User: The target is a bacterial DUF4258 domain-containing protein. Where does this antibody Fv sit on it?

Target: MAVRFHPHAQERMSERGATEDEVKATVQQGEQFAAKFGRTGFRRNFALDGEWRGRHYKTKQVEAYAAQEGTDWLVITVITRFF

Starting Fv: VH: EVQLQESGPSLVKPSQTLSLTCSVTGDSITYFAWSWIRKFPGNKLEYMGYIDLNGSTSYHPSLKSRISITRDTSKNQYYLQLNSVTTEDTATYYCARDDDNYWGQGTSVTVSS VL: DIVLTQSPATLSVTPGDSVSLSCRASQSVDPYLHWYQQKSHESPRLLIKYGITRSSGIPSRFSGSGSGTDFTLSINSVETEDFGMYFCQQDASDTITFGGGTKLEIK

Folding the sequences together gives this model.
């Protein structure tokens, strides 16, 4: 199983503070759910215990939204939450 | 760079079918949802519907009896068909991709006898 | 249908003023509330996604806030290029809808 990234997802990852490794782990090991527009969603929490945009948080949640390509996934966008 | 461009007639008679094409360059239409939105005189927007990455559609309930959105992935195009138009369908029609800032320039359609 | 009510309908300001535009939903849409700008003779432009996230290339003077049914678009120090229409949009329900819009015009 390969995880590929659409250019749109790469831009959102940079903007929203998600690394390639975090997104791959989210697709491979995260909770799967049905998403809008026929996409598949994946969600995983990561320990952060650090700063994001000047504020300290303990946890980063990554959500990845992907299209299935056979046994592989193309990530279209990501959402992050910090808490 | 992704670009969207609407094409079709600028004048349609009442009771006819309005048919519009959105041509997409710079990316495949396979992996996103693709929308039609219109702006009425008086600056009101209506989300008409979309076609998703599986080819499934969702339409505004007020249009459901007369709207059809389809696609041709080999031409990288998707289409709007609106049946039985009235003067109240006079608007600027936009095509757009979900989740980002890619819109066509819009095409003005007047429904008039 | 989820009804989005925008207020005020028109907002007259001088460049440099800071303003807030309101969008109220008939039921919770959190976080699926988005803001668009439309200038005369232009296509709509996405400003804010998911209530708070600025779209690529949008100046930092634009910010979104709110949750549930009450959302606000704030413009800190309005510039002359900011005049035009502003719409909120929700995609929380099966039927995607826009608000009626707020016109931002020069005083």
């Amino acid at each position: 199983m390969a995880v590929r990234f659409h250019p749109h997802a790469q831009e959102r990852m940079s903007e929203r503070g998600a690394t390639e490794d975090e997104v791959k782990a989210t697709v491979q090991q995260g909770e799967q759910f049905a998403a809008k527009f026929g996409r598949t969603g994946f969600r995983r929490n990561f320990a952060l215990d650090g700063e994001w945009r000047g504020r300290h948080y303990k946890t980063k949640q990554v959500e990845a939204y992907a299209a299935q390509e056979g046994t592989d996934w193309l990530v279209i966008t990501v959402i992050t939450r910090f808490f | 760079e992704v670009q969207l461009q609407e094409s079709g007639p600028s004048l349609v008679k009442p009771s006819q079918t309005l048919s519009l094409t959105c041509s997409v360059t710079g990316d495949s239409i396979t992996y996103f949802a693709w929308s039609w939105i219109r702006k009425f005189p008086g600056n009101k927007l209506e989300y008409m519907g979309y076609i998703d990455l599986n080819g499934s559609t969702s339409y505004h309930p007020s249009l459901k009896s007369r709207i059809s959105i389809t696609r041709d992935t080999s031409k990288n195009q998707y289409y709007l068909q609106l049946n039985s138009v009235t003067t109240e369908d006079t608007a600027t029609y936009y095509c757009a991709r979900d989740d980002d800032n890619y819109w066509g320039q819009g095409t003005s359609v007047t429904v008039s006898s | 249908d989820i009804v989005l009510t925008q207020s005020p309908a028109t907002l007259s300001v001088t460049p440099g003023d800071s303003v807030s535009l309101s969008c109220r939903a008939s039921q919770s849409v959190d976080p699926y509330l988005h803001w668009y700008q439309q200038k005369s003779h232009e296509s709509p432009r996405l400003l804010i996604k998911y209530g708070i996230t600025r779209s690529s290339g949008i100046p930092s003077r634009f910010s979104g806030s709110g949750s549930g049914t009450d959302f606000t678009l704030s413009i800190n120090s309005v510039e002359t290029e900011d005049f035009g229409m502003y719409f909120c949009q929700q995609d929380a329900s099966d039927t995607i809808t826009f608000g009626g819009g707020t016109k931002l015009e020069i005083k």

Reply: The site includes a loop and strand carrying target K36, F37, G38 and R39, a strand surface with I76, I79 and R81, and a mostly helical stretch from H6 to R16. HC and LC mark the binder's heavy and light chains, and numbering is sequential along each chain. Every structure and binding effect here is computed, not measured.

User: Assume HC Y50→I, LC S56→A and LC A92→K are introduced. Is binding predicted to drop?

Reply: Yes, it is predicted to drop, so the start remains the running best. HC I50 still rests against target F37, and both LC positions only graze the target before and after. An aromatic ring may suit F37 better, but this round does not isolate that change.

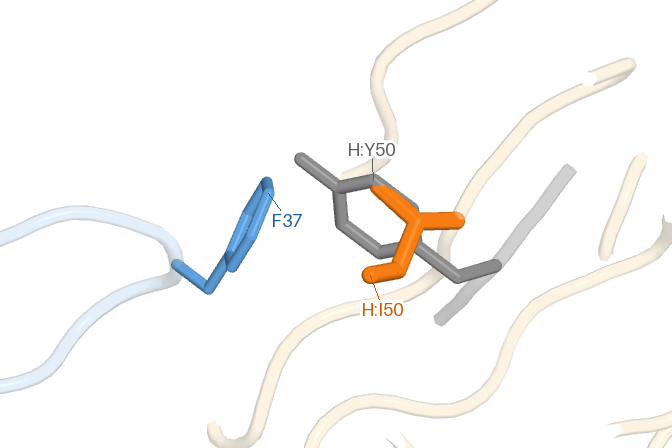
HC Y50→I beside target F37, with the old side chain gray, the new one orange and target residues blue. The close-ups each come from a single predicted structure, whose polar contacts are dashed; the discussion ignores those that don't recur across predictions.

User: Pick the word for binding with HC Y50→L, HC R97→E and LC Y50→A: stronger or weaker?

Reply: Much weaker, by prediction, and the variant cannot be placed reliably. The original HC and LC tyrosines cover target F37 and I79 respectively, while HC R97 skims target H6 and H8. Losing the rings or reversing the charge could be responsible.

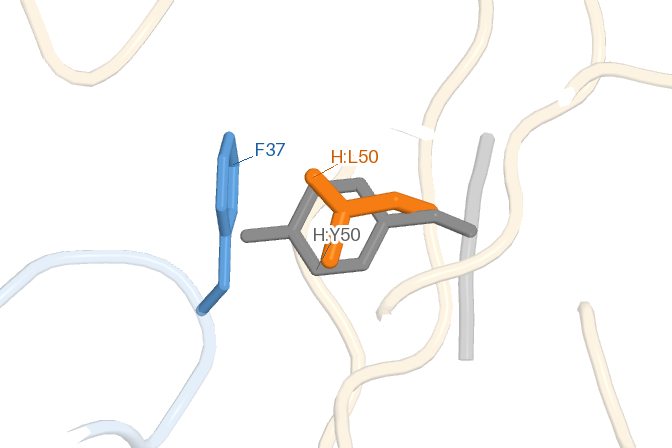
HC Y50→L with target F37.

User: Does LC P31→I compromise binding relative to the running best?

Reply: No, it is a predicted improvement and is carried forward. The CDR-L1 proline has no stable contact, whereas isoleucine lies against target R81, plausibly using the hydrocarbon part of arginine. Elsewhere, HC L53 gains a backbone-to-backbone hydrogen bond with target F37, and HC D99 trades its salt bridge to target R39 for packing and a hydrogen bond with target H8.

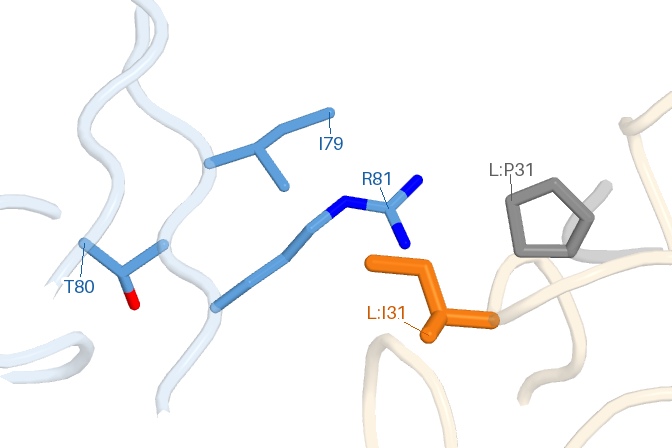
LC P31→I with target I79, T80 and R81.

User: Is the interaction likely to be reinforced by HC L53→F?

Reply: No, it is predicted to be undermined, so leucine stays. In CDR-H2, phenylalanine keeps the packing against target F37, G38 and R39 and reaches A67, but the backbone hydrogen bond to F37 disappears. The bulkier ring may hold the two backbones out of alignment.

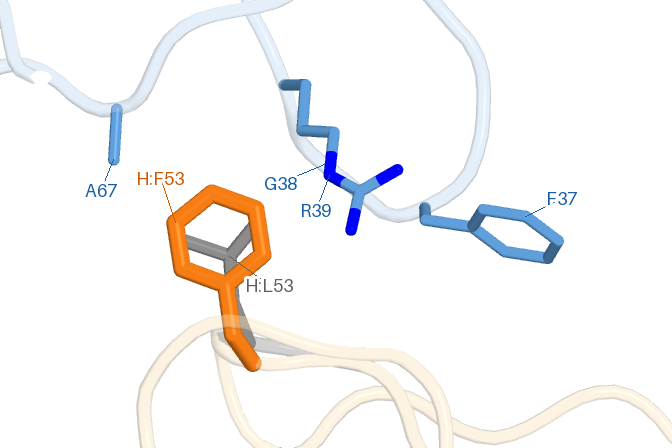
HC L53→F with target F37, G38, R39 and A67.

User: Could LC D94→E weaken the interaction?

Reply: Unlikely; predicted binding stays similar, and the change is not kept. Neither acid at this CDR-L3 position makes lasting contact with the target, so the extra length seems to offer nothing.

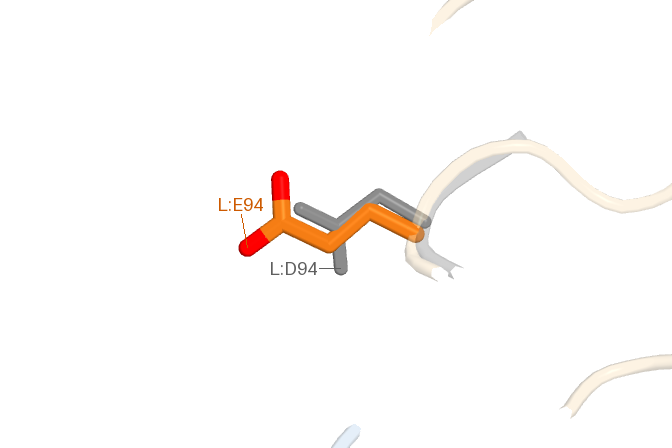
LC D94→E, with no target residue close enough to draw.

User: Compare a variant carrying HC Y31→D and LC I31→V with the running best: which binds more tightly?

Reply: The running best, by a wide predicted margin. HC Y31 in CDR-H1 lies across target A67, L74 and I76 and hydrogen bonds to E69, while LC I31 meets target R81. The variant has no dependable placement. Aspartate would plausibly cover that hydrophobic patch poorly and repel target E69, though the shorter valine may contribute too.

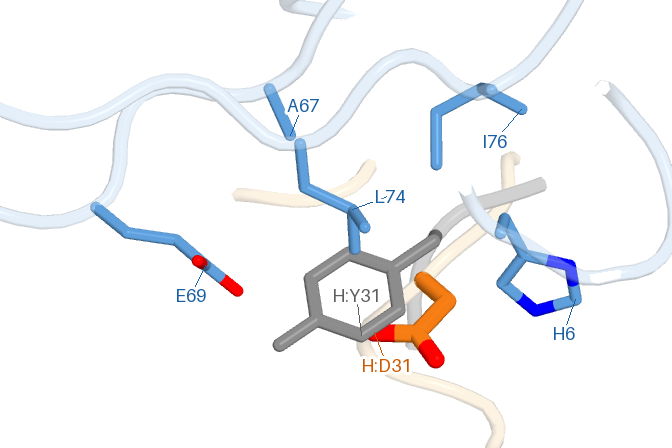
HC Y31→D with target A67, E69, L74 and I76.

User: Assume HC D98→E, LC T53→D and LC S93→T go in together. Is binding predicted to drop?

Reply: No, it is predicted to rise, and all three join the running best. In CDR-L2, LC D53 turns simple packing against target R16 into a salt bridge, a plausible but unisolated source of the gain. HC E98 stays against target F37 and gives up the salt bridge to target R39. HC D99 takes it over, leaving target H8 and R16. LC I96 also reaches F37, while LC position 93 still has no stable contact.

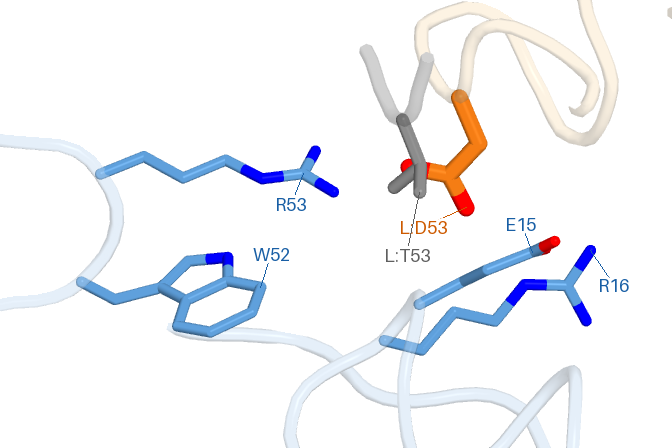
LC T53→D with target E15, R16, W52 and R53.

User: Stronger or weaker: which describes binding with HC E98→D, HC D100→N and LC I31→R?

Reply: Far weaker in the prediction. LC I31 only brushes target I79 and R81 at this stage, but arginine puts a positive charge beside R81, and LC D30 loses its salt bridge there. Repulsion is a reasonable suspect. Meanwhile HC D98 reclaims target R39 from HC D99, and HC N100 lets go of target H8.

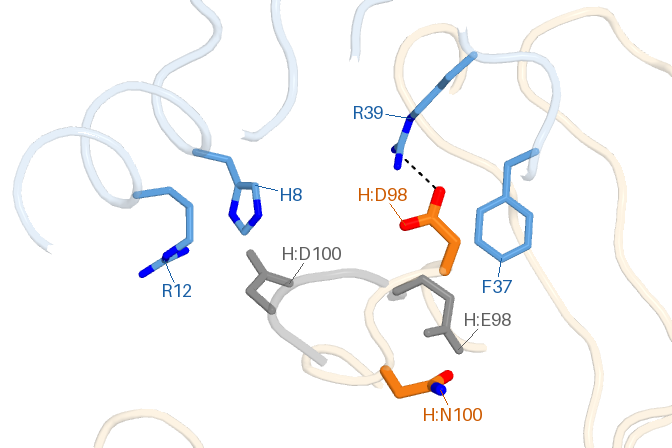
HC E98→D and HC D100→N with target H8, R12, F37 and R39.

User: Does HC A33→L compromise binding?

Reply: Yes, predicted binding suffers greatly. Both residues touch target F37, but with leucine, HC E98 loses its packing there and HC L53 loses its backbone hydrogen bond. New LC contacts with target K36 and F37 do not compensate. This CDR-H1 position probably has to be small for F37 to settle among its neighbors.

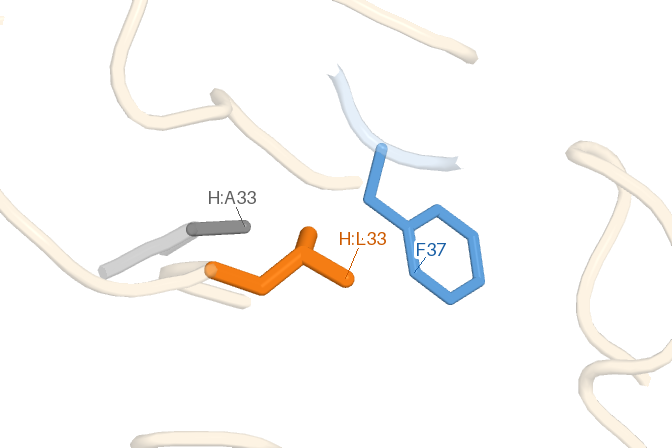
HC A33→L with target F37.

User: Are HC D27→N, HC D52→H and LC I96→F likely to reinforce the interaction?

Reply: No, they are predicted to undermine it severely. HC N27 loses the aspartate's hydrogen bond to target H6. HC H52 and LC F96 both keep contact with target F37, and the histidine adds a hydrogen bond to its backbone. The lost H6 bond or crowding by two new rings may outweigh that.

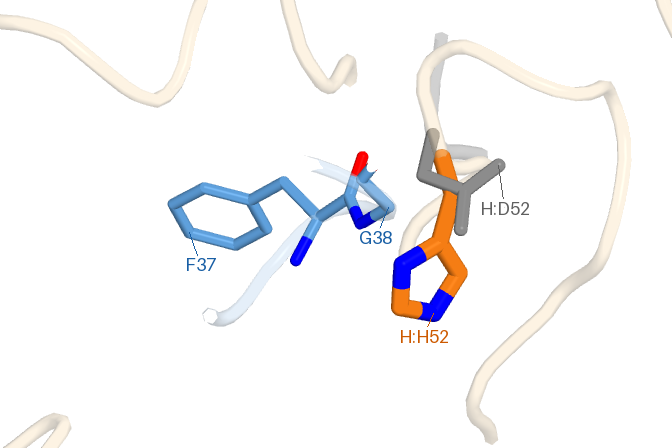
HC D52→H with target F37 and G38.

User: Could HC F32→S with LC S56→N weaken the interaction?

Reply: Yes, the expected weakening is large. HC F32 nestles against target H6, H8 and I76, whereas serine merely grazes target R39. LC position 56 stays marginal near target E15, and LC D91 loses its salt bridge to target K36. Removing the ring's broad packing surface seems the likelier cause.

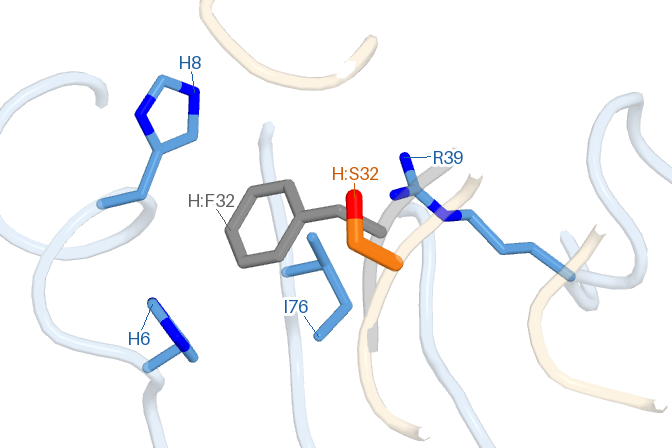
HC F32→S with target H6, H8, R39 and I76.

User: Which binds more tightly, the running best or a variant with HC Y31→E, HC F32→N and LC Y32→V?

Reply: The running best is predicted to bind far more tightly, and the variant finds no trustworthy position. The two HC rings span target H6, H8, A67, E69, L74 and I76, while LC Y32 touches the target only lightly. Polar replacements probably cannot cover that partly hydrophobic surface, and glutamate could repel E69.

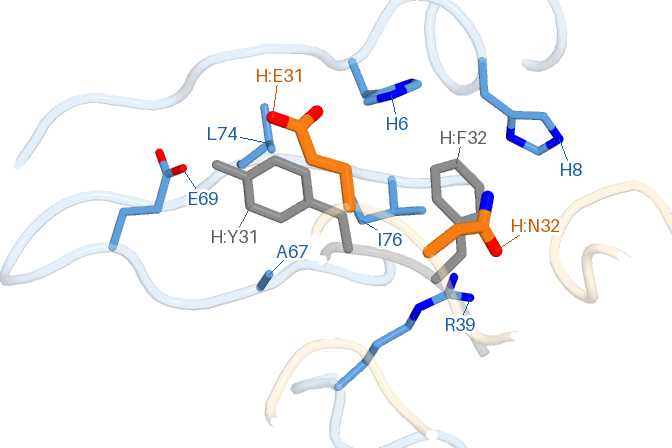
HC Y31→E and HC F32→N, laid onto the earlier design's pose, with target H6, H8, E69, L74 and I76.

User: Assume HC L53→F, HC D100→F and LC D94→A are made. Is binding predicted to drop?

Reply: Yes, it is predicted to drop sharply. HC F53 again reaches target A67 but forfeits the backbone bond to F37. HC F100 loses the packing against target H8, LC A94 loses a faint contact with target K36, and LC K49 ends up near the similarly charged target R12. Only HC L53→F has been seen to hurt alone.

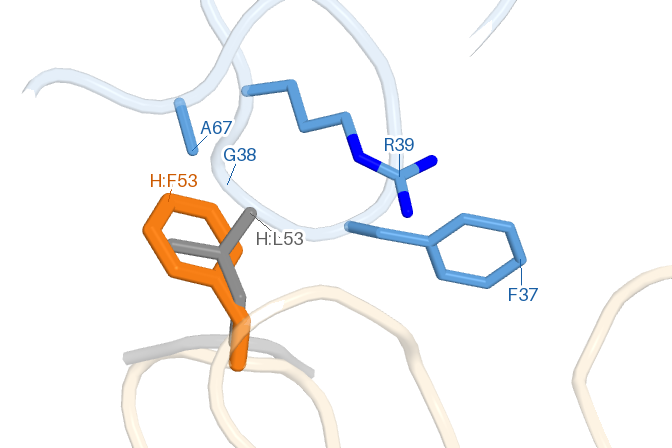
HC L53→F with target F37, G38, R39 and A67.

User: Pick the word for HC N54→R with HC D100→G: stronger or weaker binding?

Reply: Stronger, by prediction, making this the running best. HC R54 retains asparagine's hydrogen bond to the target G38 backbone and adds packing there, as its longer chain allows. HC G100 leaves target H8, but HC D99 moves onto it while HC E98 takes over the salt bridge to target R39. Added packing or a more flexible CDR-H3 could explain the gain.

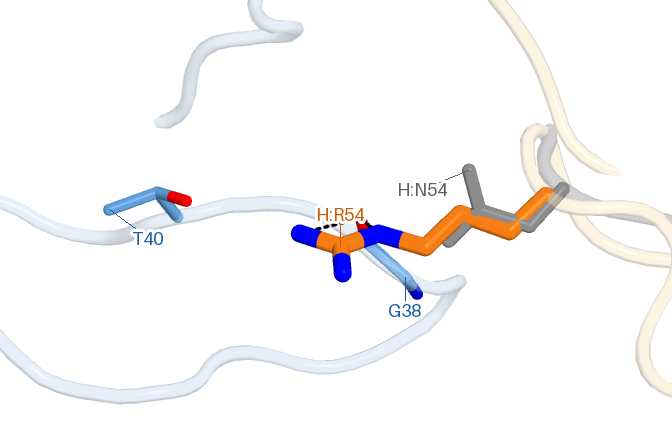
HC N54→R with target G38 and T40.

User: Do HC D52→M, LC I52→V and LC S56→L compromise binding relative to the running best?

Reply: Yes, the computed loss is large. Methionine touches target F37 as aspartate does, and the LC positions have faint contacts at most, so the local contacts explain little. Further off, HC Y31 loses its hydrogen bond to target E69 and its packing against I76, suggesting a shifted fit.

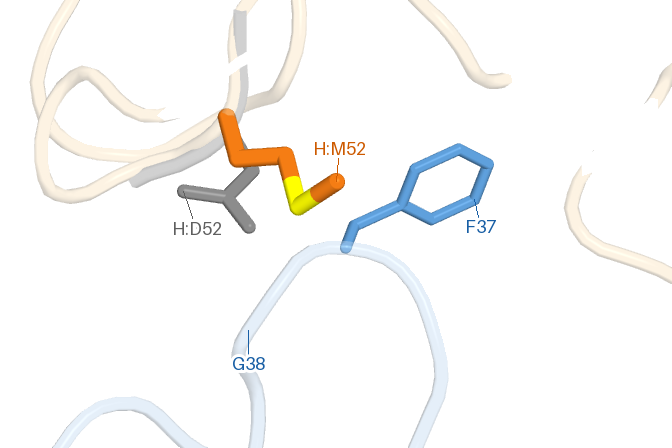
HC D52→M with target F37 and G38.

User: Is the interaction likely to be reinforced by HC F32→L and LC G51→A?

Reply: No, it is predicted to be greatly undermined. Leucine keeps target H6 and I76 but misses H8, and LC position 51 makes no steady contact either way. HC Y31 also slips off target I76, and HC L53 loses its bond and packing with target F37. Either change might disturb the fit.

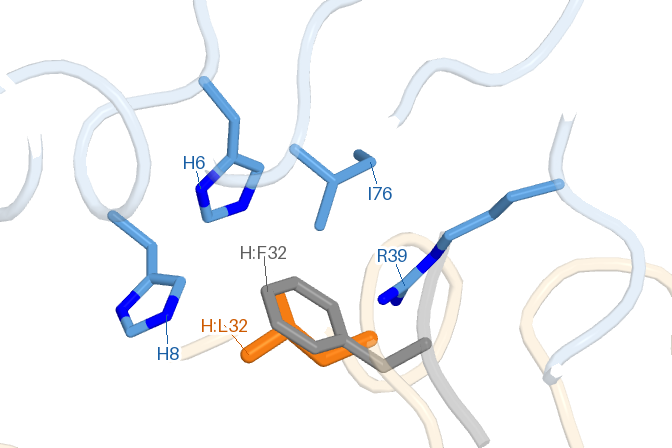
HC F32→L with target H6, H8, R39 and I76.

User: Could HC R54→Y weaken the interaction?

Reply: Yes, it is expected to, so arginine stays. Tyrosine still lies against target G38, but its hydrogen bond goes to the backbone of target Q68 instead. HC L53 loses contact with G38, and HC Y31 with target I76. The bond to G38 may help seat CDR-H2.

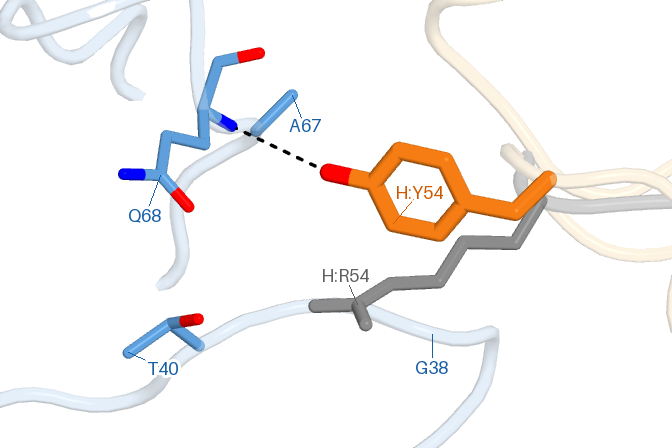
HC R54→Y with target G38, T40, A67 and Q68.

User: Compare HC F32→L plus HC D52→Y with the running best: which binds more tightly?

Reply: The running best does, in the prediction. Leucine keeps target H6, H8 and I76 this time, and tyrosine extends from target F37 to G38. However, the hydrogen bonds from HC D27 to target H6 and from HC L53 to target F37 vanish. New bonds from LC Y32 to target E63, Y65 and R81 apparently do not make up for them.

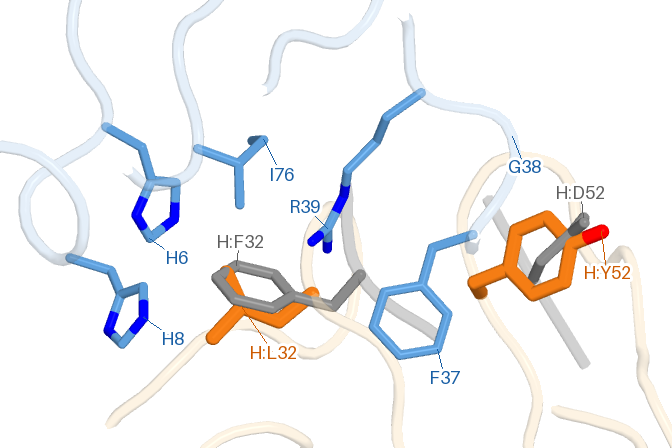
HC F32→L and HC D52→Y with target H6, H8, F37, G38 and I76.

User: Which design comes out best overall?

Reply: The one carrying HC N54→R, D98→E and D100→G with LC P31→I, T53→D and S93→T. It is predicted to bind far better than the start, with a confidently modelled interface.

Final Fv: VH: EVQLQESGPSLVKPSQTLSLTCSVTGDSITYFAWSWIRKFPGNKLEYMGYIDLRGSTSYHPSLKSRISITRDTSKNQYYLQLNSVTTEDTATYYCAREDGNYWGQGTSVTVSS VL: DIVLTQSPATLSVTPGDSVSLSCRASQSVDIYLHWYQQKSHESPRLLIKYGIDRSSGIPSRFSGSGSGTDFTLSINSVETEDFGMYFCQQDATDTITFGGGTKLEIK

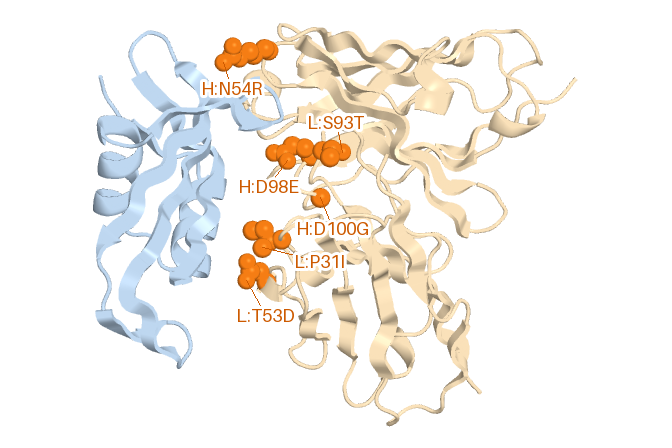
The whole final complex, with the target pale blue, the binder pale orange and side chains that differ from the start as orange spheres.

User: What does this target want from a binder?

Reply: The predictions favor a snug enclosure for target F37, formed by HC A33, Y50, D52, L53 and E98 with LC I96. Single changes support a small residue at HC 33, leucine with its backbone bond at HC 53, and a hydrogen bond donor at HC 54 that reaches target G38. They also support isoleucine over proline at LC 31, near target I79 and R81.

On the less direct evidence of combined changes, the predictions favor aromatic rings at HC 31 and 32, covering target H6, H8, L74 and I76. Acids suit the target's basic residues: HC E98 pairs with R39, LC D30 with R81, LC D91 with K36, and LC D53 with R12, R16 and R53. HC 100 can do without a side chain.

The predictions argue against extra bulk around target F37, small or polar replacements for the CDR-H1 rings, and positive charge beside target R81. They also disfavor new contacts that come at the cost of the backbone bonds to target F37 and G38.